Designing a minibinder against a Streptomyces DksA C4-type domain-containing protein

A phenylalanine in a loop of the target offers a greasy ring close to a pair of arginines. The target is a DksA C4-type domain-containing protein from Streptomyces, or possibly one domain of it, and the binder is a helical protein of 92 residues. All structures and binding effects described here are computed, and none has been measured.

Target sequence: MRHPEREEQLHRDLLALAPDYQLDSVTTRFGGLRIHLADRFDEAGEYDGGFMDDATALADAAETASEHTCELCGAPGRPRFRGDQHHTRITTVCETCRTYPSDLAASLPVTQRGA

Starting binder: SSYSADEVLRLLEELYDRLSREVPDFESLKAFLYRHRDIFGEYAGDLAIAFELAFRRGDPESRREFREFLRDNPEEREELERALRRILRRLR

Folding the sequences together gives this model.
């Protein structure tokens, strides 16, 4: 899983808003988190705009933070090209994690990130 | 040949040029993307990163590396193309 610290922080923040919150999806694109909130309705069946506004702000902050947080260690980082000449990827990594050698095992972290 | 990658890069640059006129610097451009989710939707972050990597420095090597990324990552390329075409239509 990429950005586990940012995803866990978002989960905690959303629980504080509503213990039964729901997400449509959490994915990674271009080395950053992409978060899609499920619509929320109150007991009367009315759209819960207050929750959605607050939750959207939290999701946007998590997405923005993921753009400068190393996906491997959580230190400050930035999006970078990684991989070899045959398999270019974008990952958000700190300077230390950037220097790890890319090889076939390291360039295939999809199996380590999970589906 | 990377026609699809070249086309996506062209669309991305068109959007970058249009939006850059609206803001004074790159950090303001990123803030603009998130502030206008009515236009950019779920793609605000994708665009922020793509602009940074392809165009922020303004050099040919950044563009070449991003083209290689698009060649190597068809899912992200296709997602970005869909976003760019939708957004550019809404802005015309």
């Amino acid at each position: 899983m990429r950005h586990p610290e940012r995803e866990e922080q978002l989960h905690r923040d959303l629980l504080a808003l509503a213990p039964d919150y729901q997400l449509d999806s959490v994915t990674t694109r271009f080395g950053g988190l992409r978060i899609h909130l499920a619509d929320r309705f109150d007991e009367a069946g009315e759209y819960d705009g207050g929750f959605m506004d607050d939750a959207t702000a939290l999701a946007d902050a998590a997405e923005t933070a993921s753009e400068h947080t190393c996906e491997l260690c959580g230190a400050p980082g930035r999006p970078r090209f990684r991989g070899d000449q045959h398999h270019t990827r974008i990952t958000t990594v700190c300077e230390t994690c950037r220097t790890y050698p890319s090889d076939l095992a390291a360039s295939l972290p999809v199996t380590q990130r999970g589906a | 040949s990377s026609y699809s990658a070249d086309e996506v890069l062209r669309l991305l640059e068109e959007l970058y040029d249009r939006l850059s006129r609206e803001v004074p610097d790159f950090e303001s451009l990123k803030a603009f993307l998130y502030r206008h989710r009515d236009i950019f939707g779920e793609y605000a972050g994708d665009l922020a990163i793509a602009f940074e990597l392809a165009f922020r420095r303004g050099d040919p090597e950044s563009r070449r590396e991003f083209r290689e990324f698009l060649r190597d990552n068809p899912e992200e390329r296709e997602e970005l193309e869909r976003a760019l075409r939708r957004i550019l239509r809404r802005l015309r």

Each mutant is compared with the parent sequence, meaning the best design up to that point.

The first mutant combines D46→F and E76→L. In the binder's third helix, D46 forms salt bridges with target R29 and R34 and rests against F30, while binder E76 hydrogen bonds to the F30 backbone. The pair is predicted to weaken binding greatly. No reliable pose emerges, plausibly because hydrophobic side chains cannot replace these polar links.

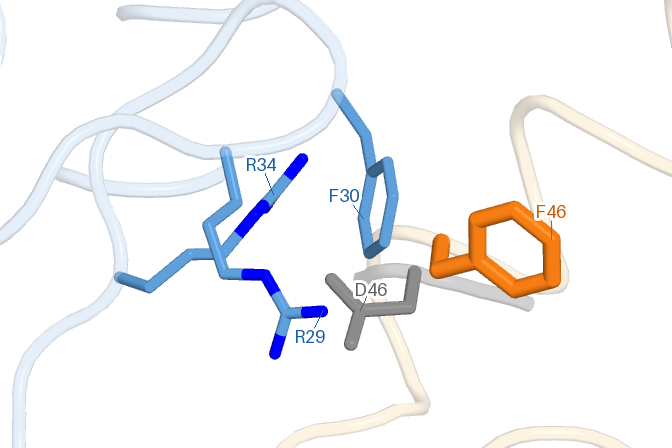
D46→F with target R29, F30 and R34, showing the old side chain in gray, the new one in orange and target residues in blue. Here and below, any dashes link polar atoms that lie close in one sampled model; only those that persist from model to model count as bonds in the text.

E52→K and L53→R alter neighbors in the third helix. Binder E52 grazes target P79, and L53 lies against target P79, F81 and I90. Predicted affinity is much lower, and the binder's placement is uncertain. Pressing a charged arginine into that nonpolar patch is a likely cost, though the lysine may contribute.

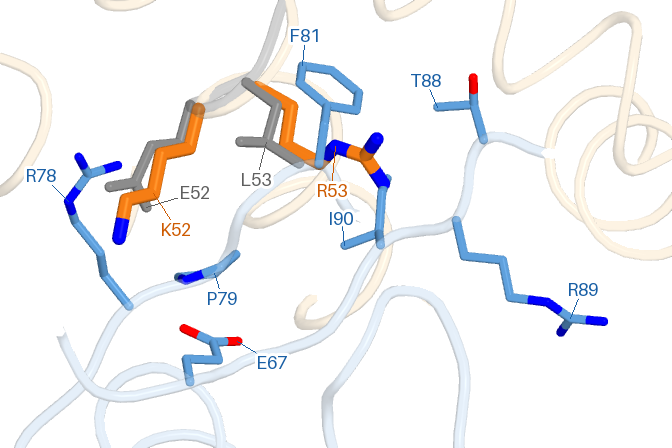
L53→R and E52→K with target residues including P79, F81 and I90.

Y43→I changes a binder loop residue that skims target R29, and F69→Y changes a fourth-helix ring set among target F30, F81, T88, R89 and I90. This mutant is inferior by the score. I43 still skims R29, Y69 keeps its neighbors except F81, and binder E79 gains a salt bridge to R29. The added hydroxyl may sit poorly in largely nonpolar surroundings, but its effect is not isolated.

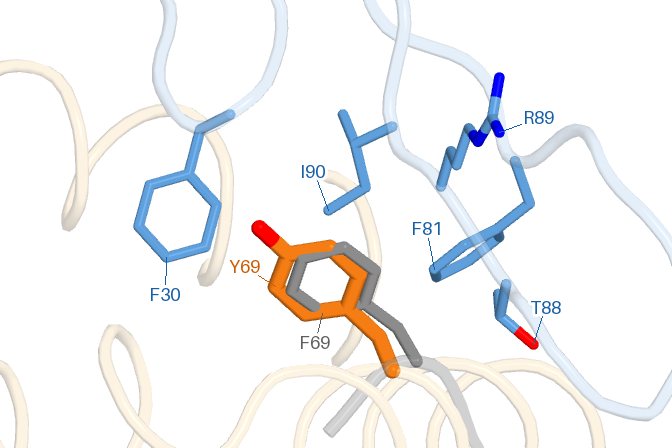
F69→Y with target F30, F81, T88, R89 and I90.

Y43→Q comes with E68→P, replacing binder residues that only brush target R29 and T88, respectively. Predicted affinity is essentially unchanged, and the parent sequence stays. The new residues are just as peripheral, which may explain the tolerance even of a helical proline. Binder E79 again pairs with R29, without evident benefit.

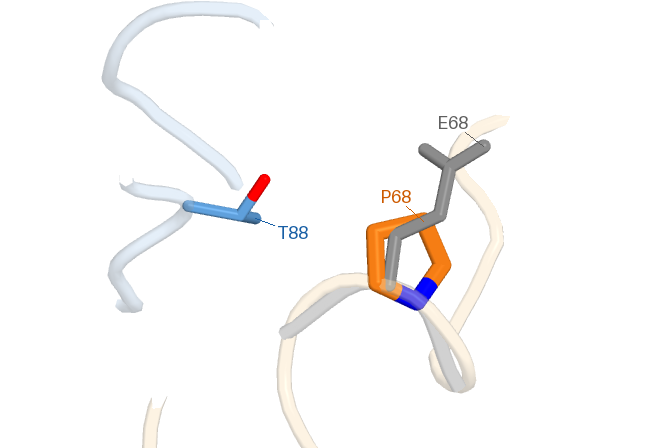
E68→P beside target T88.

D46→R and I49→F both fall in the third helix, where D46 pairs with the target arginines and I49 nestles against target F30, E67 and P79. Together they are expected to hurt severely. The model finds no dependable complex. A positive charge facing target R29 and R34 should be repelled, and the ring may crowd the isoleucine's space.

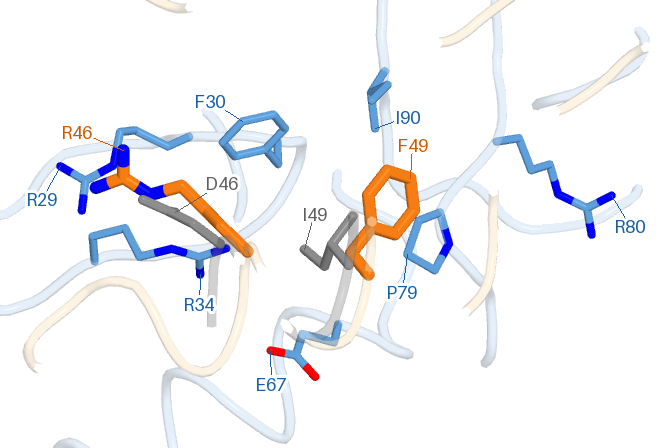
I49→F and D46→R with target residues including R29, F30, R34, E67 and P79.

I49→Y alters the same contact with target F30, E67 and P79, while E68→A removes a glutamate that hardly reaches target T88. The mutant is far inferior by the score and has no trustworthy pose. Since position 68 tolerated proline, suspicion falls on the bulky tyrosine.

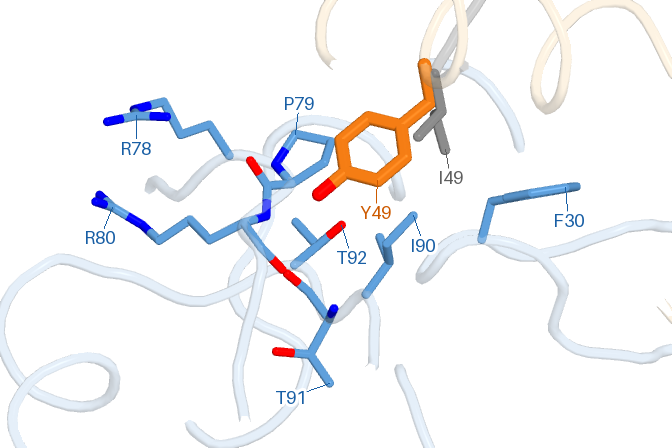
I49→Y with target residues including F30, P79 and I90.

F69→M replaces the binder ring that meets target F30, F81, T88, R89 and I90, and L80→W replaces a fifth-helix leucine at the fringe of F30. These substitutions are predicted to weaken binding sharply, leaving the docking unresolved. Methionine may lack the broad face this surface favors, or tryptophan may be too large to fit nearby.

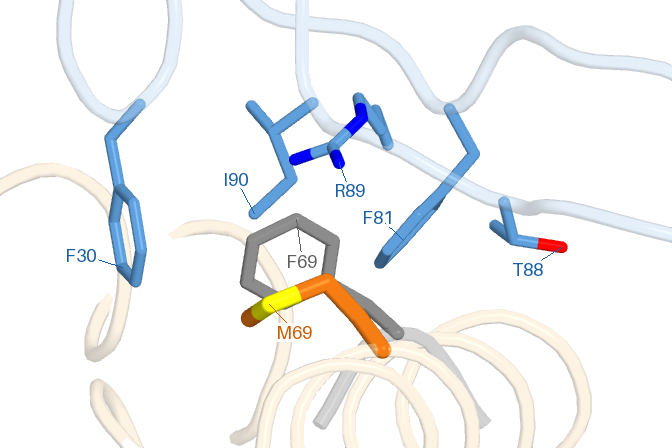
F69→M with target F30, F81, T88, R89 and I90.

E42→D shortens a binder loop residue that touches target H36 and makes a backbone hydrogen bond with R29. D72→E lengthens one that leans on target H87 and hydrogen bonds to T88. The mutant is level with the parent sequence by the score and is not kept. E72 preserves the aspartate's contacts, while D42 gives up the R29 link and hydrogen bonds to H36. Elsewhere, binder E79 pairs with target R29, but binder R57 approaches the like-charged target R78, so small gains and losses may cancel.

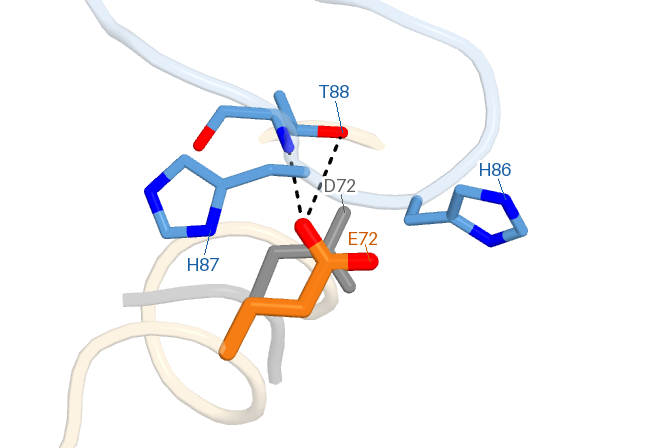
D72→E with target H86, H87 and T88.

K30→M is paired with G45→W. Binder K30 has only a glancing contact with target E67, and binder G45 makes a backbone hydrogen bond to target R34. Predicted affinity is far lower, with no convincing placement. Glycine lets a helix approach closely, so tryptophan could hold the surfaces apart, although the methionine is not tested alone.

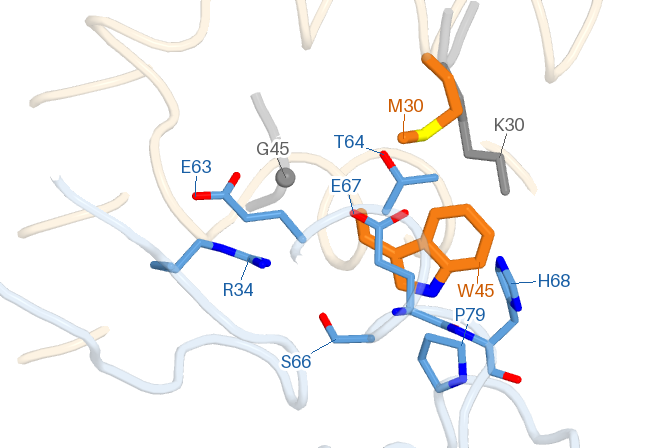
G45→W and K30→M with target residues including R34, T64 and E67.

I49→H and E76→P replace the isoleucine against target F30, E67 and P79 and the glutamate bonded to the F30 backbone. The combination is expected to hurt badly. No credible pose remains. Histidine brings a polar ring to a mostly greasy spot, while proline cannot reproduce the glutamate's hydrogen bond and may distort the fifth helix.

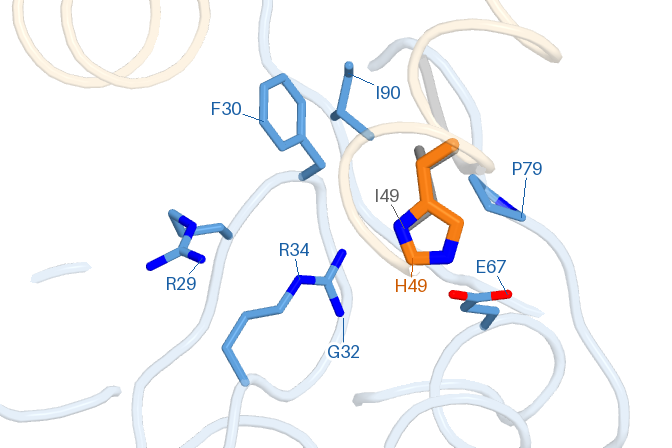
I49→H with target residues including F30, E67 and P79.

D46→Y and L53→V change the aspartate paired with target R29 and R34 and the leucine covering target P79, F81 and I90. By the score, the result is greatly inferior, and its binding mode is undetermined. Losing the negative charge is again a plausible cause, and the shorter valine may also leave a gap.

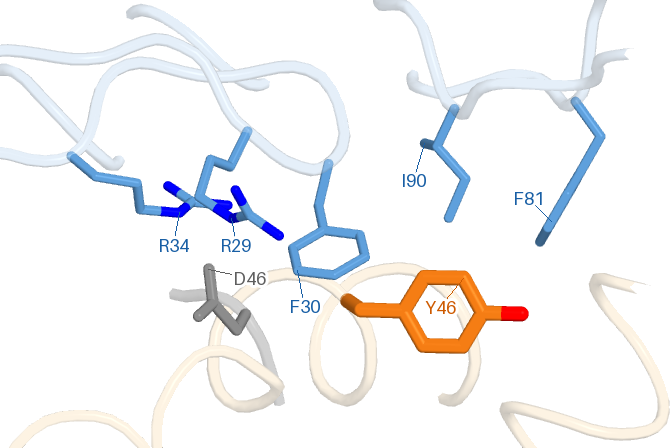
D46→Y with target R29, F30, R34, F81 and I90.

E68→R comes with N73→A. Binder E68 scarcely meets target T88, while N73, in the loop after the fourth helix, hydrogen bonds to the T88 backbone. The pair is predicted to strengthen binding, and this mutant becomes the parent sequence. R68 lies along target Q85 and T88, whereas A73 has no lasting target contact. Binder Y34 also loses its hydrogen bond to target E67, and F69 its contact with T88. The long arginine may cover enough surface to outweigh these losses, but neither substitution can be credited separately.

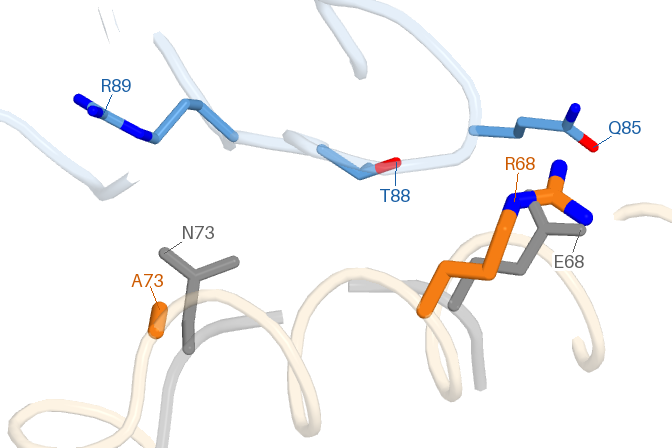
E68→R and N73→A with target Q85, T88 and R89.

On this background, D46→V and I49→F replace the partner of target R29 and R34 and the isoleucine against target F30, E67 and P79. Predicted affinity is much lower. The binder shifts: V46 touches only F30, without salt bridges, and F49 leaves F30 and E67 to lie on P79, F81 and I90. Binder F69 gains contact with target F81, but Y43 loses R29, L53 loses I90, and D72 loses its bond to the H87 backbone. This suggests that the ring displaces the binder, especially with the charged anchor gone.

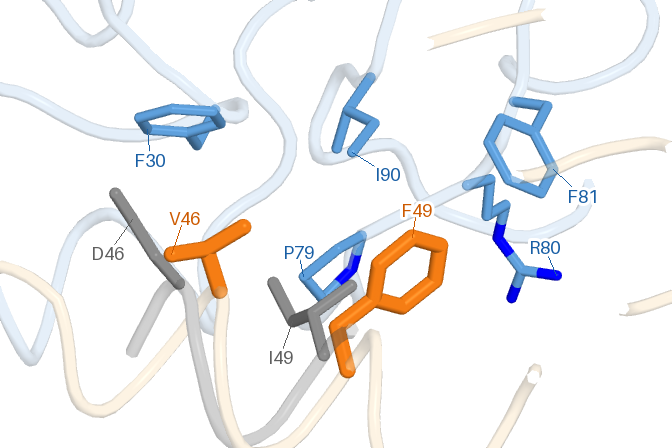
I49→F and D46→V with target F30, P79, R80, F81 and I90.

I49→F, at the contact with target F30, E67 and P79, is next joined by D72→N. Binder D72 rests on target H87 and hydrogen bonds to the H87 and T88 backbone. The mutant is predicted to weaken binding substantially and yields no reliable complex. With D46 intact, the ring looks suspect, though the neutral amide may also be a poorer hydrogen bond acceptor.

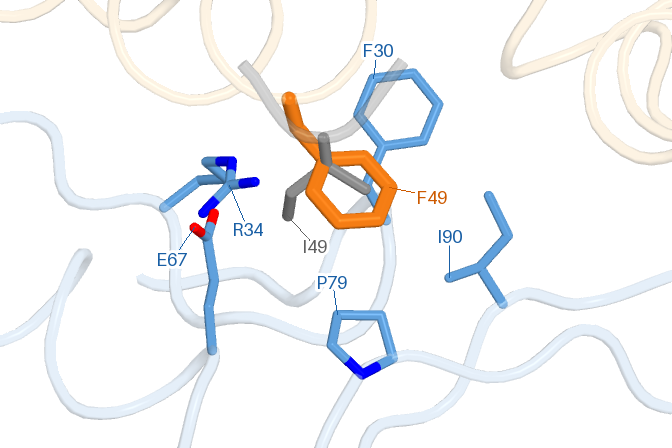
I49→F with target F30, R34, E67, P79 and I90.

Another mutant couples I49→F, beside target F30, E67 and P79, with E65→K, replacing a fourth-helix glutamate that lies against target F81. It is expected to hurt greatly, and the pose is again uncertain. Every ring tried at binder position 49 accompanies a large predicted loss, whatever its partner, which points to a shape mismatch there.

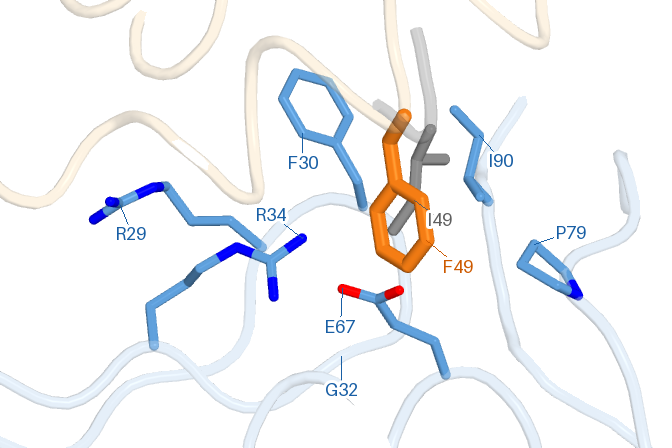
I49→F with target residues including R29, F30, E67 and P79.

Y34→R changes a second-helix residue that now only grazes target T64 and E67, and E42→P changes the loop residue that touches and hydrogen bonds to target H36. This mutant is superior by the score and becomes the parent sequence. Binder R34 hydrogen bonds to T64 and forms a salt bridge with E67, while P42 leaves H36 and just brushes target R29. Matching a positive charge to this acidic target helix is a likely benefit, though proline could also help by stiffening the loop.

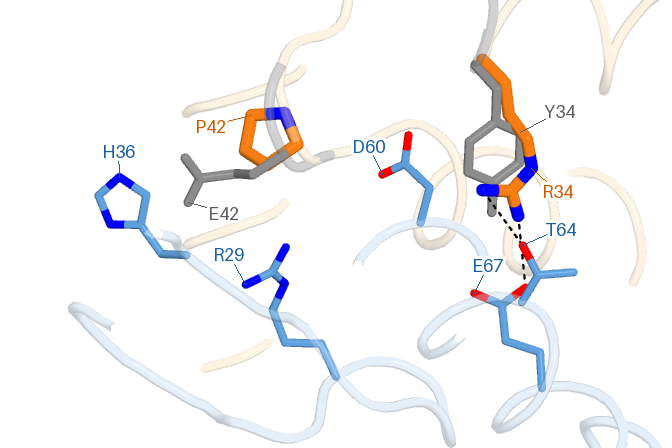
Y34→R and E42→P with target R29, H36, D60, T64 and E67.

The best design overall carries Y34→R, E42→P, E68→R and N73→A. It is far superior to the starting binder by the score, and its interface is predicted with confidence.

Final binder: SSYSADEVLRLLEELYDRLSREVPDFESLKAFLRRHRDIFGPYAGDLAIAFELAFRRGDPESRREFRRFLRDAPEEREELERALRRILRRLR

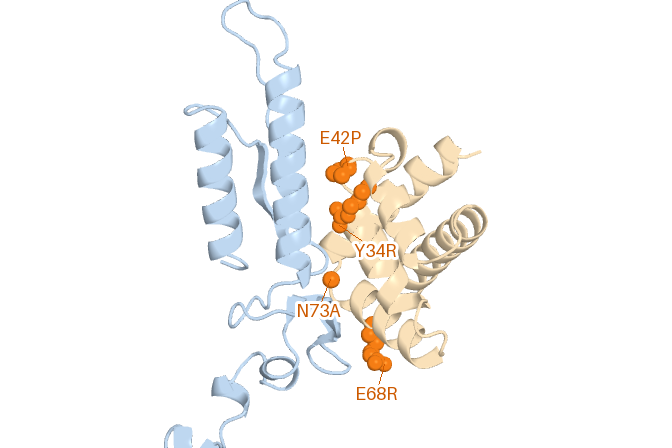
The whole final complex, with the target in pale blue, the binder in pale orange and side chains that differ from the start as orange spheres.

The predictions favor a well-fitted hydrophobic center over target F30, P79, F81 and I90, supplied by binder I49, L53, F66 and F69, with L80 also against F30. Position 49 appears to need a compact aliphatic side chain, 53 a leucine-sized one and 69 an unmodified phenyl ring. Around that center, they favor complementary charges: binder D46 facing target R29 and R34, and binder R34 and R37 facing target E67 and D60. Binder R68 covers target Q85 and T88, an acidic residue at 72 bonds to the T88 backbone, and E76 bonds to the F30 backbone. Binder positions 42, 43 and 73 appear more forgiving.

The predictions disfavor rings at binder position 49, loss of the acid at 46, bulk at 45, a charged or shorter residue at 53, and nonpolar replacements at 76. Because every mutant carries paired substitutions, these preferences are inferences, best supported at 46 and 49, where varied combinations give the same result.